Q: What are the two sequences?

A: The target is a flavodoxin from Bacillaceae: MSNFLVLYASVTGNTELMANAVVNYLKQYDHNHNVDIKEFDVDKINVRDLPNYDAVLLGVYTWTDGELPFEVEDFYDELDDIDMTGVACGVFGSGDQFYDVFCGAVDIMYERMEEIGAAMIPIKVKADLDPNEEEAKQCKELAESVIRTVSQMNVVL

The starting design is a 65-residue minibinder: SMSPDQKVARLMEMRDELKRNGYDKDAARDAQRLLAAITRETGDLGEARRLFRLLLDAVQVAKQQ

Q: What does the site look like?

A: The binder's second and third helices cover target loops bearing Val11, Thr12, Tyr61, Trp63 and Tyr99, along with the helical Phe70. Acidic target residues surround this patch. All structures and outcomes here are computed, not measured, with each effect coming from a comparison of predicted interface scores.

Q: What happens with Q32K and T39S in the binder's second helix, plus L45P in its third?

A: The design scores below the start. Lys32 forms a salt bridge with the target's Glu71 but leaves Val11. Ser39 loses threonine's hydrogen bond to the target's Val11 backbone, and Pro45 gives up leucine's contact with the target's Gly13 and Leu17. Any of these could be responsible.

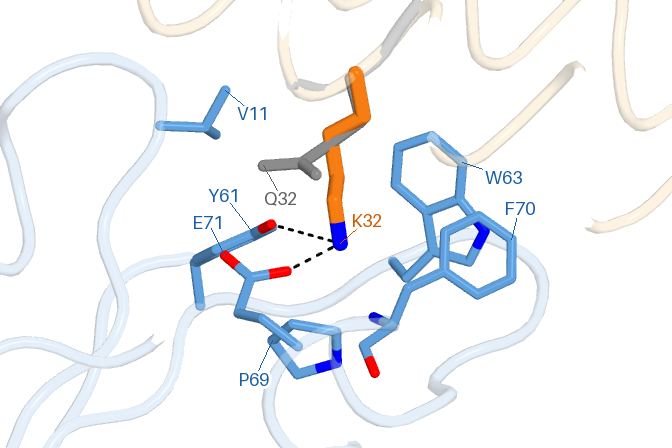
Q32K near the target's Val11, Tyr61, Trp63, Phe70 and Glu71, with the old side chain gray, the new one orange and target residues blue. Here and below, any dashes link polar atoms that lie close in one sampled model; only those that persist from model to model count as bonds in the text.

Q: And A48Q, in the third helix?

A: It is expected to hurt badly. Ala48 sits against the target's Thr12, which glutamine only grazes, and the binder's Gln32 and Ala36 lose the target's Val11. The gap probably suits only a small side chain.

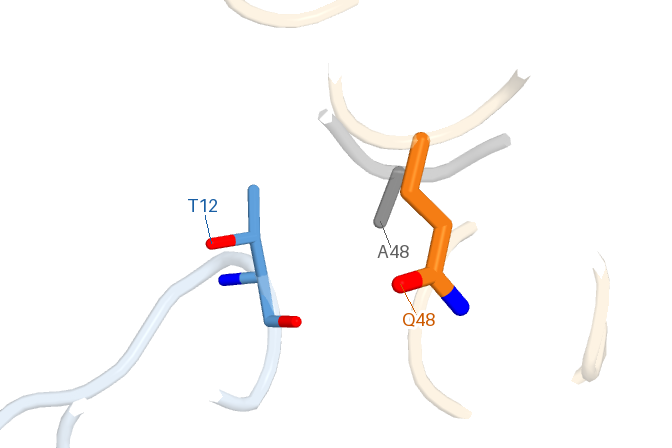
A48Q beside the target's Thr12.

Q: How does L55M fare, further along that helix?

A: It comes out behind in the prediction. Leu55 rests on the target's Trp63, while methionine makes no lasting contact, and the binder's Phe52 loses the target's Tyr61. Branched leucine may hold its place better than a flexible chain.

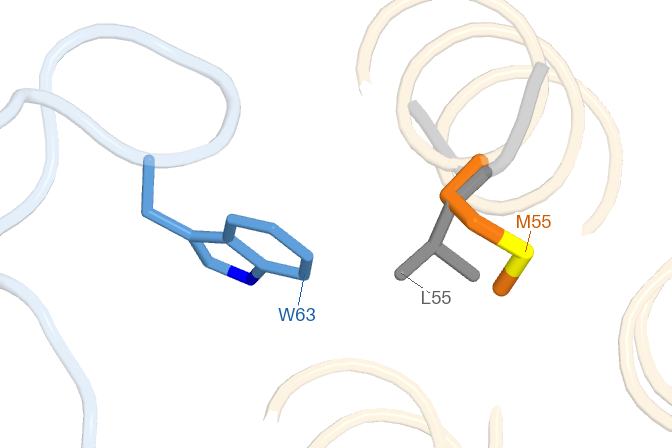
L55M beside the target's Trp63.

Q: What about Y23M in a loop, with R29F and A36N in the second helix?

A: The design scores far below the start, and its placement on the target becomes unreliable. Originally Tyr23 brushes the target's Phe70, Arg29 leans on that ring, and Ala36 meets the target's Val11. Asparagine might crowd that valine, but its effect is not isolated.

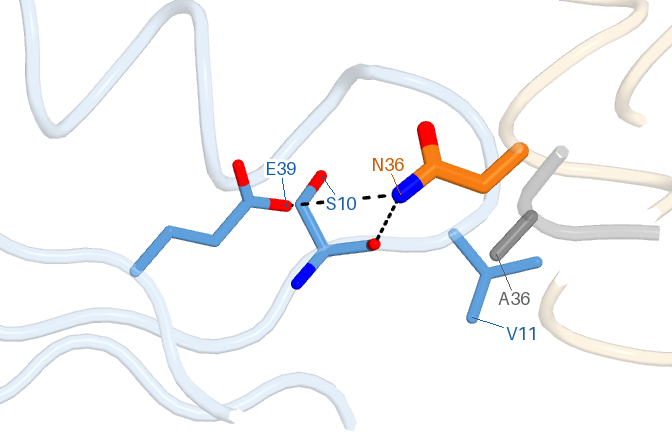
A36N near the target's Ser10, Val11 and Glu39.

Q: Suppose the binder takes K25L, L35Y and F52L?

A: These are predicted to be strongly deleterious, leaving no trustworthy arrangement of the complex. Lys25 originally pairs with the target's Glu73, Leu35 touches its Val11, and Phe52 spans its Val11, Thr12, Tyr61 and Trp63. Shrinking that central ring is one plausible cause.

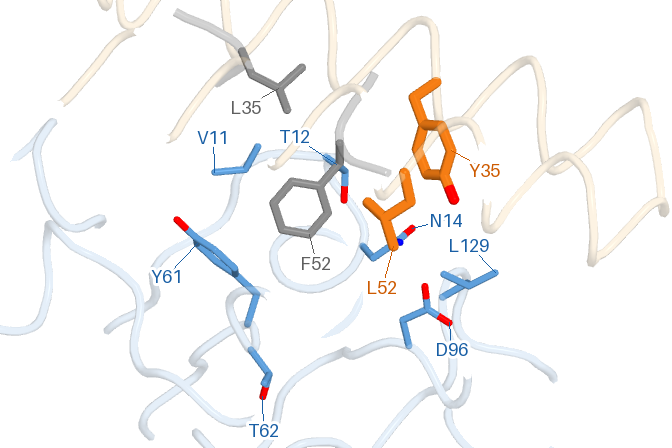
F52L and L35Y near the target's Val11, Thr12 and Tyr61.

Q: What does A28K do alone?

A: It is far inferior by the score, and the binder has no clear docking position. Ala28, in the second helix, lies against the target's Phe70. A long, charged side chain probably cannot fit there.

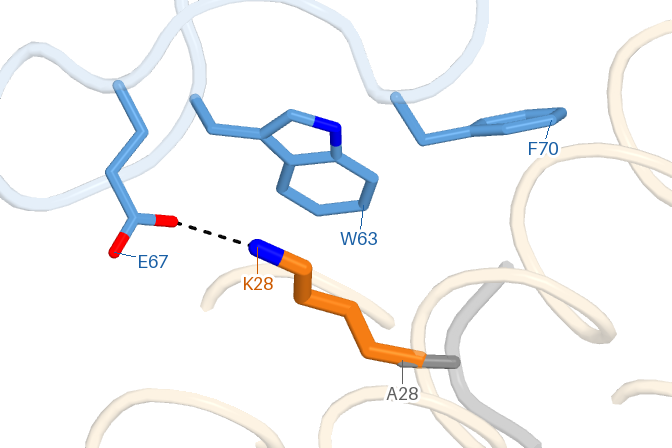
A28K near the target's Trp63, Glu67 and Phe70.

Q: How about Y23T, R40Q and L56K?

A: This design comes out far behind, with its position on the target uncertain. It alters the loop tyrosine near the target's Phe70, removes the charge that pairs with the target's Glu39, and puts a charge where Leu56 meets the target's Trp63, Thr64 and Tyr99. Their separate costs are unknown.

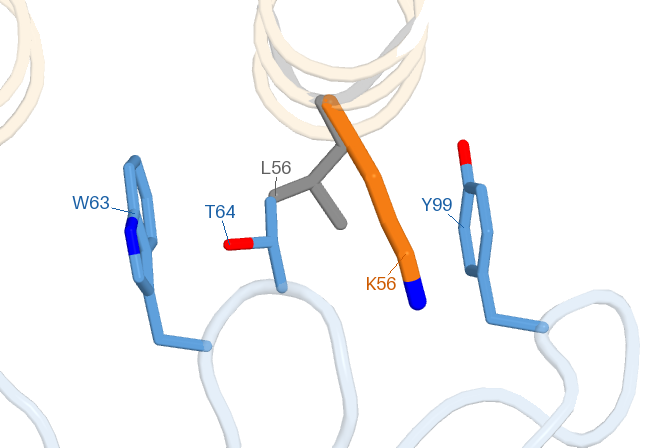
L56K, laid onto the earlier design's pose, near the target's Trp63, Thr64 and Tyr99.

Q: And V59L, in the third helix?

A: It is expected to hurt. Valine touches the target's Thr64, and leucine reaches Trp63 too, but the binder's Gln32 loses the target's Phe70. The contacts do not clearly explain the result.

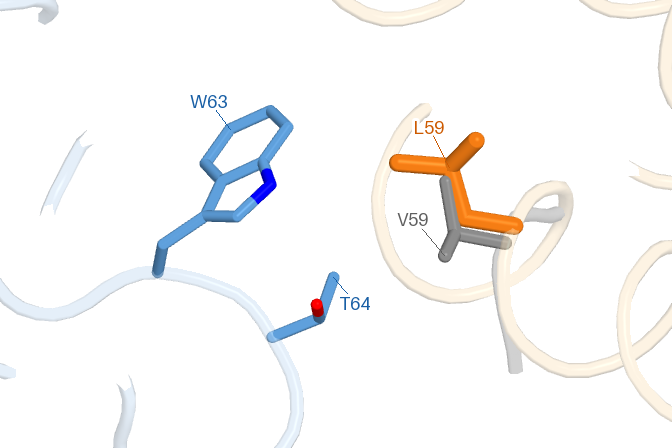
V59L beside the target's Trp63 and Thr64.

Q: What comes of R40K, L45Q and L56Q?

A: The design scores above the start and becomes the running best, carrying all three forward. Lys40 keeps the salt bridge to the target's Glu39 and adds one to Glu16. Gln45 trades leucine's contact with the target's Leu17 for hydrogen bonds to Asn14 and the Thr12 backbone. Gln56 retains the target's Thr64 and Tyr99 but leaves Trp63. Polar groups may suit these edges, though no single replacement can take the credit.

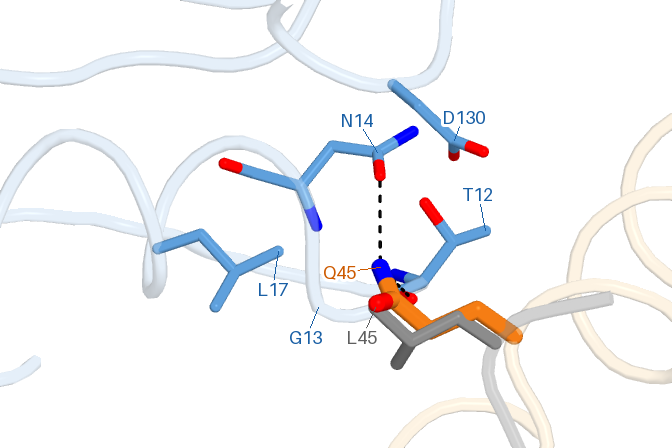
L45Q near the target's Thr12, Gly13, Asn14 and Leu17.

Q: What about Q64A, near the binder's C-terminus?

A: It is predicted to be neutral and is not kept. Neither side chain makes sustained contact with the target, which probably explains the indifference.

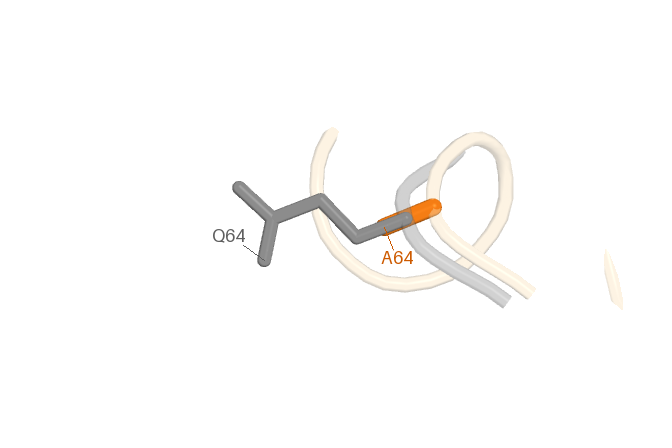
Q64A, with no target residue close enough to be drawn.

Q: How do R33K, L55M and Q56W fare together?

A: They score far below the running best. Lys33 loses arginine's salt bridge to the target's Asp41, and Met55 only skims the target's Trp63, echoing its earlier showing. Trp56 meets the same target residues as glutamine, Thr64 and Tyr99, while the binder's Asp57 loses its hydrogen bond to that tyrosine.

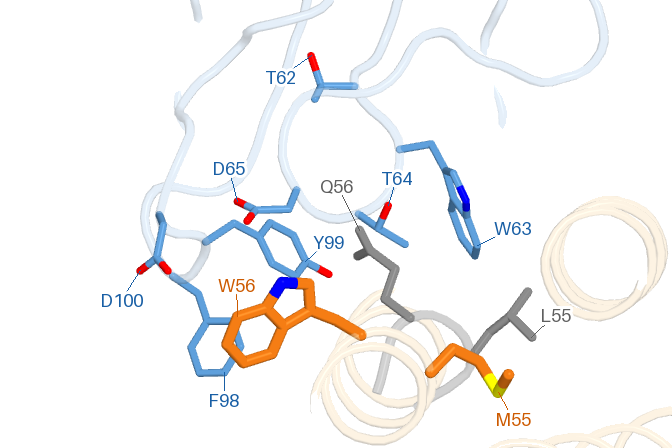
Q56W and L55M near the target's Trp63, Thr64 and Tyr99.

Q: And K63H, late in the third helix?

A: It is inferior by the score. Lys63 forms salt bridges with the target's Asp65 and Glu67, and histidine keeps neither, presumably because it is shorter and mostly uncharged.

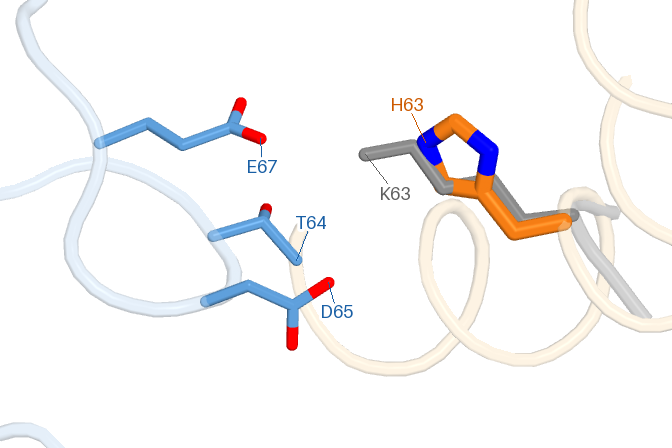
K63H near the target's Thr64, Asp65 and Glu67.

Q: What if that helix takes Q45Y, R53K and Q60F?

A: The combination is expected to hurt greatly. Tyr45 touches the target's Thr12 and Gly13 without glutamine's hydrogen bonds. Lys53 still pairs with the target's Asp96 but loses arginine's contact with Phe98 and Tyr99. Phe60 settles against that tyrosine, yet the binder's Gln32, Ala36 and Thr39 all lose the target's Val11.

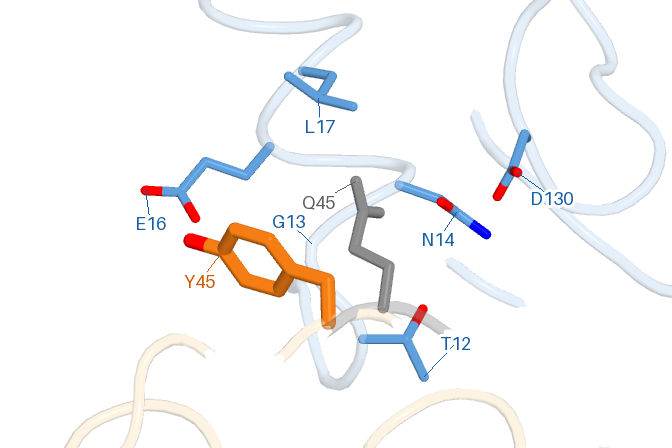
Q45Y near the target's Thr12, Gly13 and Asn14.

Q: And K25F, R49K and R53K?

A: The prediction puts this design far behind. Phe25 stays on the target's Phe70 but cannot form a salt bridge with Glu73. Lys49 trades the target's Leu129 for Thr12, Asn14 and Asp130. Lys53 again misses the target's Phe98 and Tyr99, and contact with the target's Val11 again thins. Arginine's flat guanidinium group may suit those rings better, but R53K never appears alone.

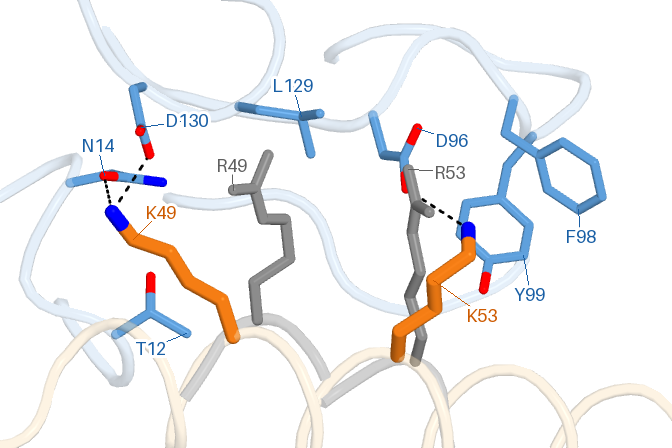
R53K and R49K near the target's Asn14, Asp96, Phe98, Tyr99 and Asp130.

Q: What does Q60M do by itself?

A: It scores about level with the running best and is not kept. Gln60 is at the fringe of the target's Asp65 and Tyr99, whereas methionine lies against Thr64 and Tyr99. The binder's Lys63 loses its salt bridge to the target's Asp65, so gain and loss may cancel.

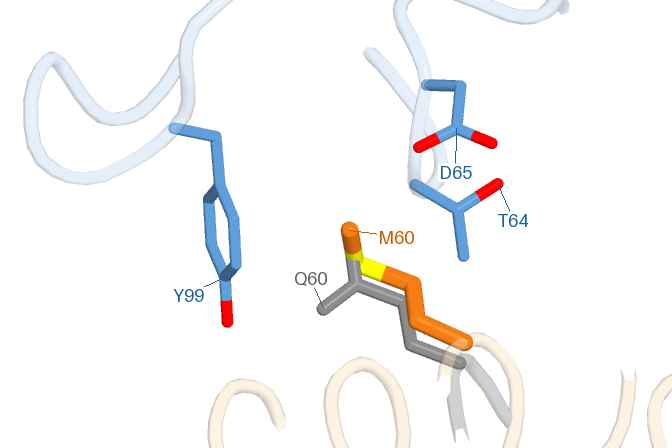
Q60M near the target's Thr64, Asp65 and Tyr99.

Q: How about Q32R, T39V and Q60R?

A: The result is far inferior by the score. Arg32 pairs with the target's Asp41 and Glu71 but gives up Phe70 and the hydrogen bond to Tyr61. Val39 lacks the hydroxyl to bond with the target's Val11 backbone. Arg60 pairs with the target's Asp65, which the binder's Lys63 loses. The new salt bridges apparently do not make up for these losses.

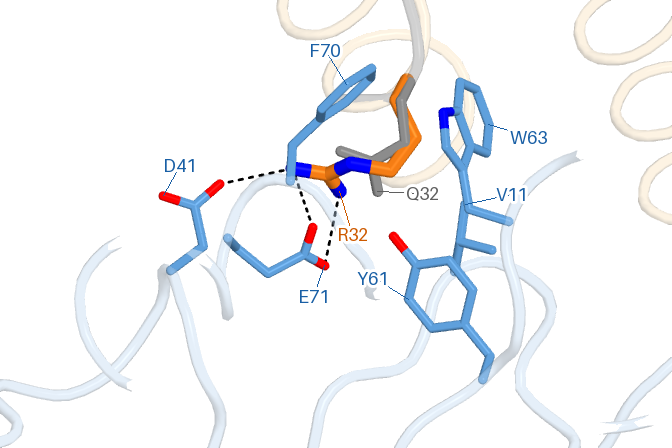
Q32R near the target's Asp41, Tyr61, Phe70 and Glu71.

Q: And Q32F alone?

A: It is predicted to be highly deleterious. Phenylalanine keeps glutamine's contact with the target's Trp63 and Phe70 but loses Val11 and the hydrogen bond to Tyr61. The binder's Thr39, Leu55 and Val59 also lose contacts, suggesting that the ring disturbs the wider fit.

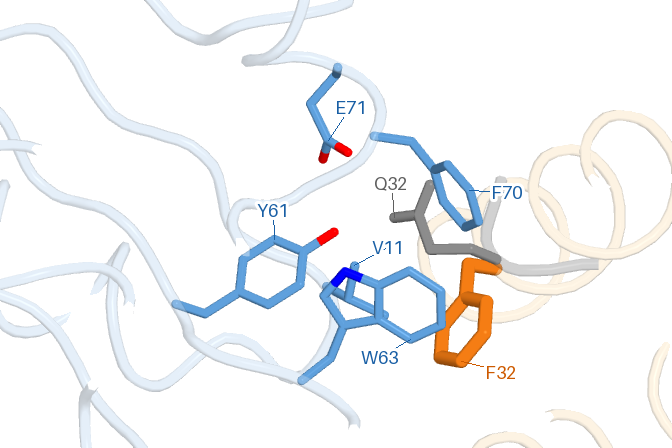
Q32F near the target's Val11, Tyr61, Trp63 and Phe70.

Q: What about R49N, in the third helix?

A: It comes out ahead and becomes the running best. Arg49 touches the target's Leu129, and asparagine keeps that contact while adding hydrogen bonds to Asn14 and Asp130. The binder's Gln45 gains the target's Leu17 but loses its bond to the Thr12 backbone. A short amide seems to fit this polar corner well.

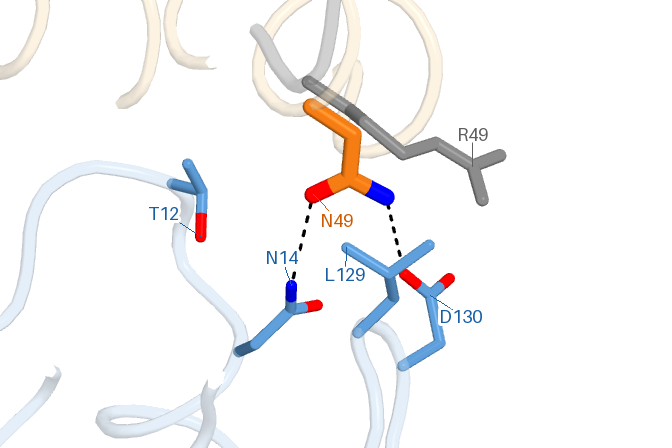
R49N near the target's Asn14, Leu129 and Asp130.

Q: Which design is best overall?

A: The one carrying R40K, L45Q, R49N and L56Q, which scores far above the start and has a confidently predicted interface: SMSPDQKVARLMEMRDELKRNGYDKDAARDAQRLLAAITKETGDQGEANRLFRLLQDAVQVAKQQ

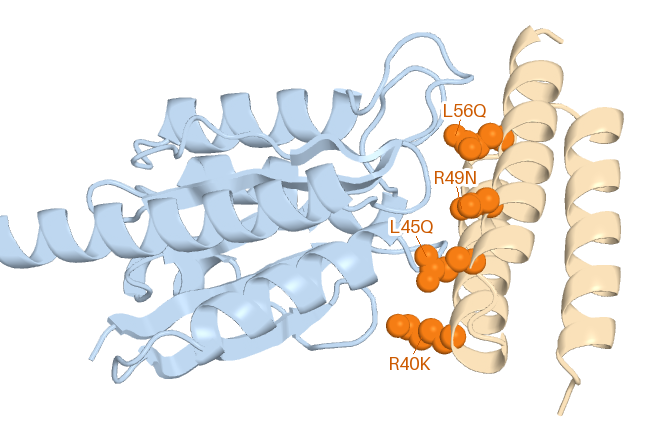
The whole final complex, with the target pale blue, the binder pale orange and the side chains that differ from the start as orange spheres.

Q: What does this target want from a binder?

A: The predictions favor a close fit at the center. That means small alanines at binder positions 28 and 48, against the target's Phe70 and Thr12, and Gln32 between the target's Val11, Trp63 and Phe70. Leu55 and Val59 suit the target's Trp63 and Thr64. The binder's Phe52 spans the central patch, and its Thr39 bonds to the target's Val11 backbone, though both are replaced only in combinations.

At the edges, the predictions favor amides, with Asn49 and probably Gln45 facing the target's Asn14, and Gln56 beside its Tyr99. Basic binder residues at 25, 33, 40, 53 and 63 meet the target's acidic rim, with the clearest evidence for Lys63. Binder positions 60 and 64 tolerate the single replacements tried.

The predictions argue against enlarging the two alanines, putting a ring at binder position 32, swapping Leu55 for methionine, and adding salt bridges or bulk at the expense of contact with the target's Val11.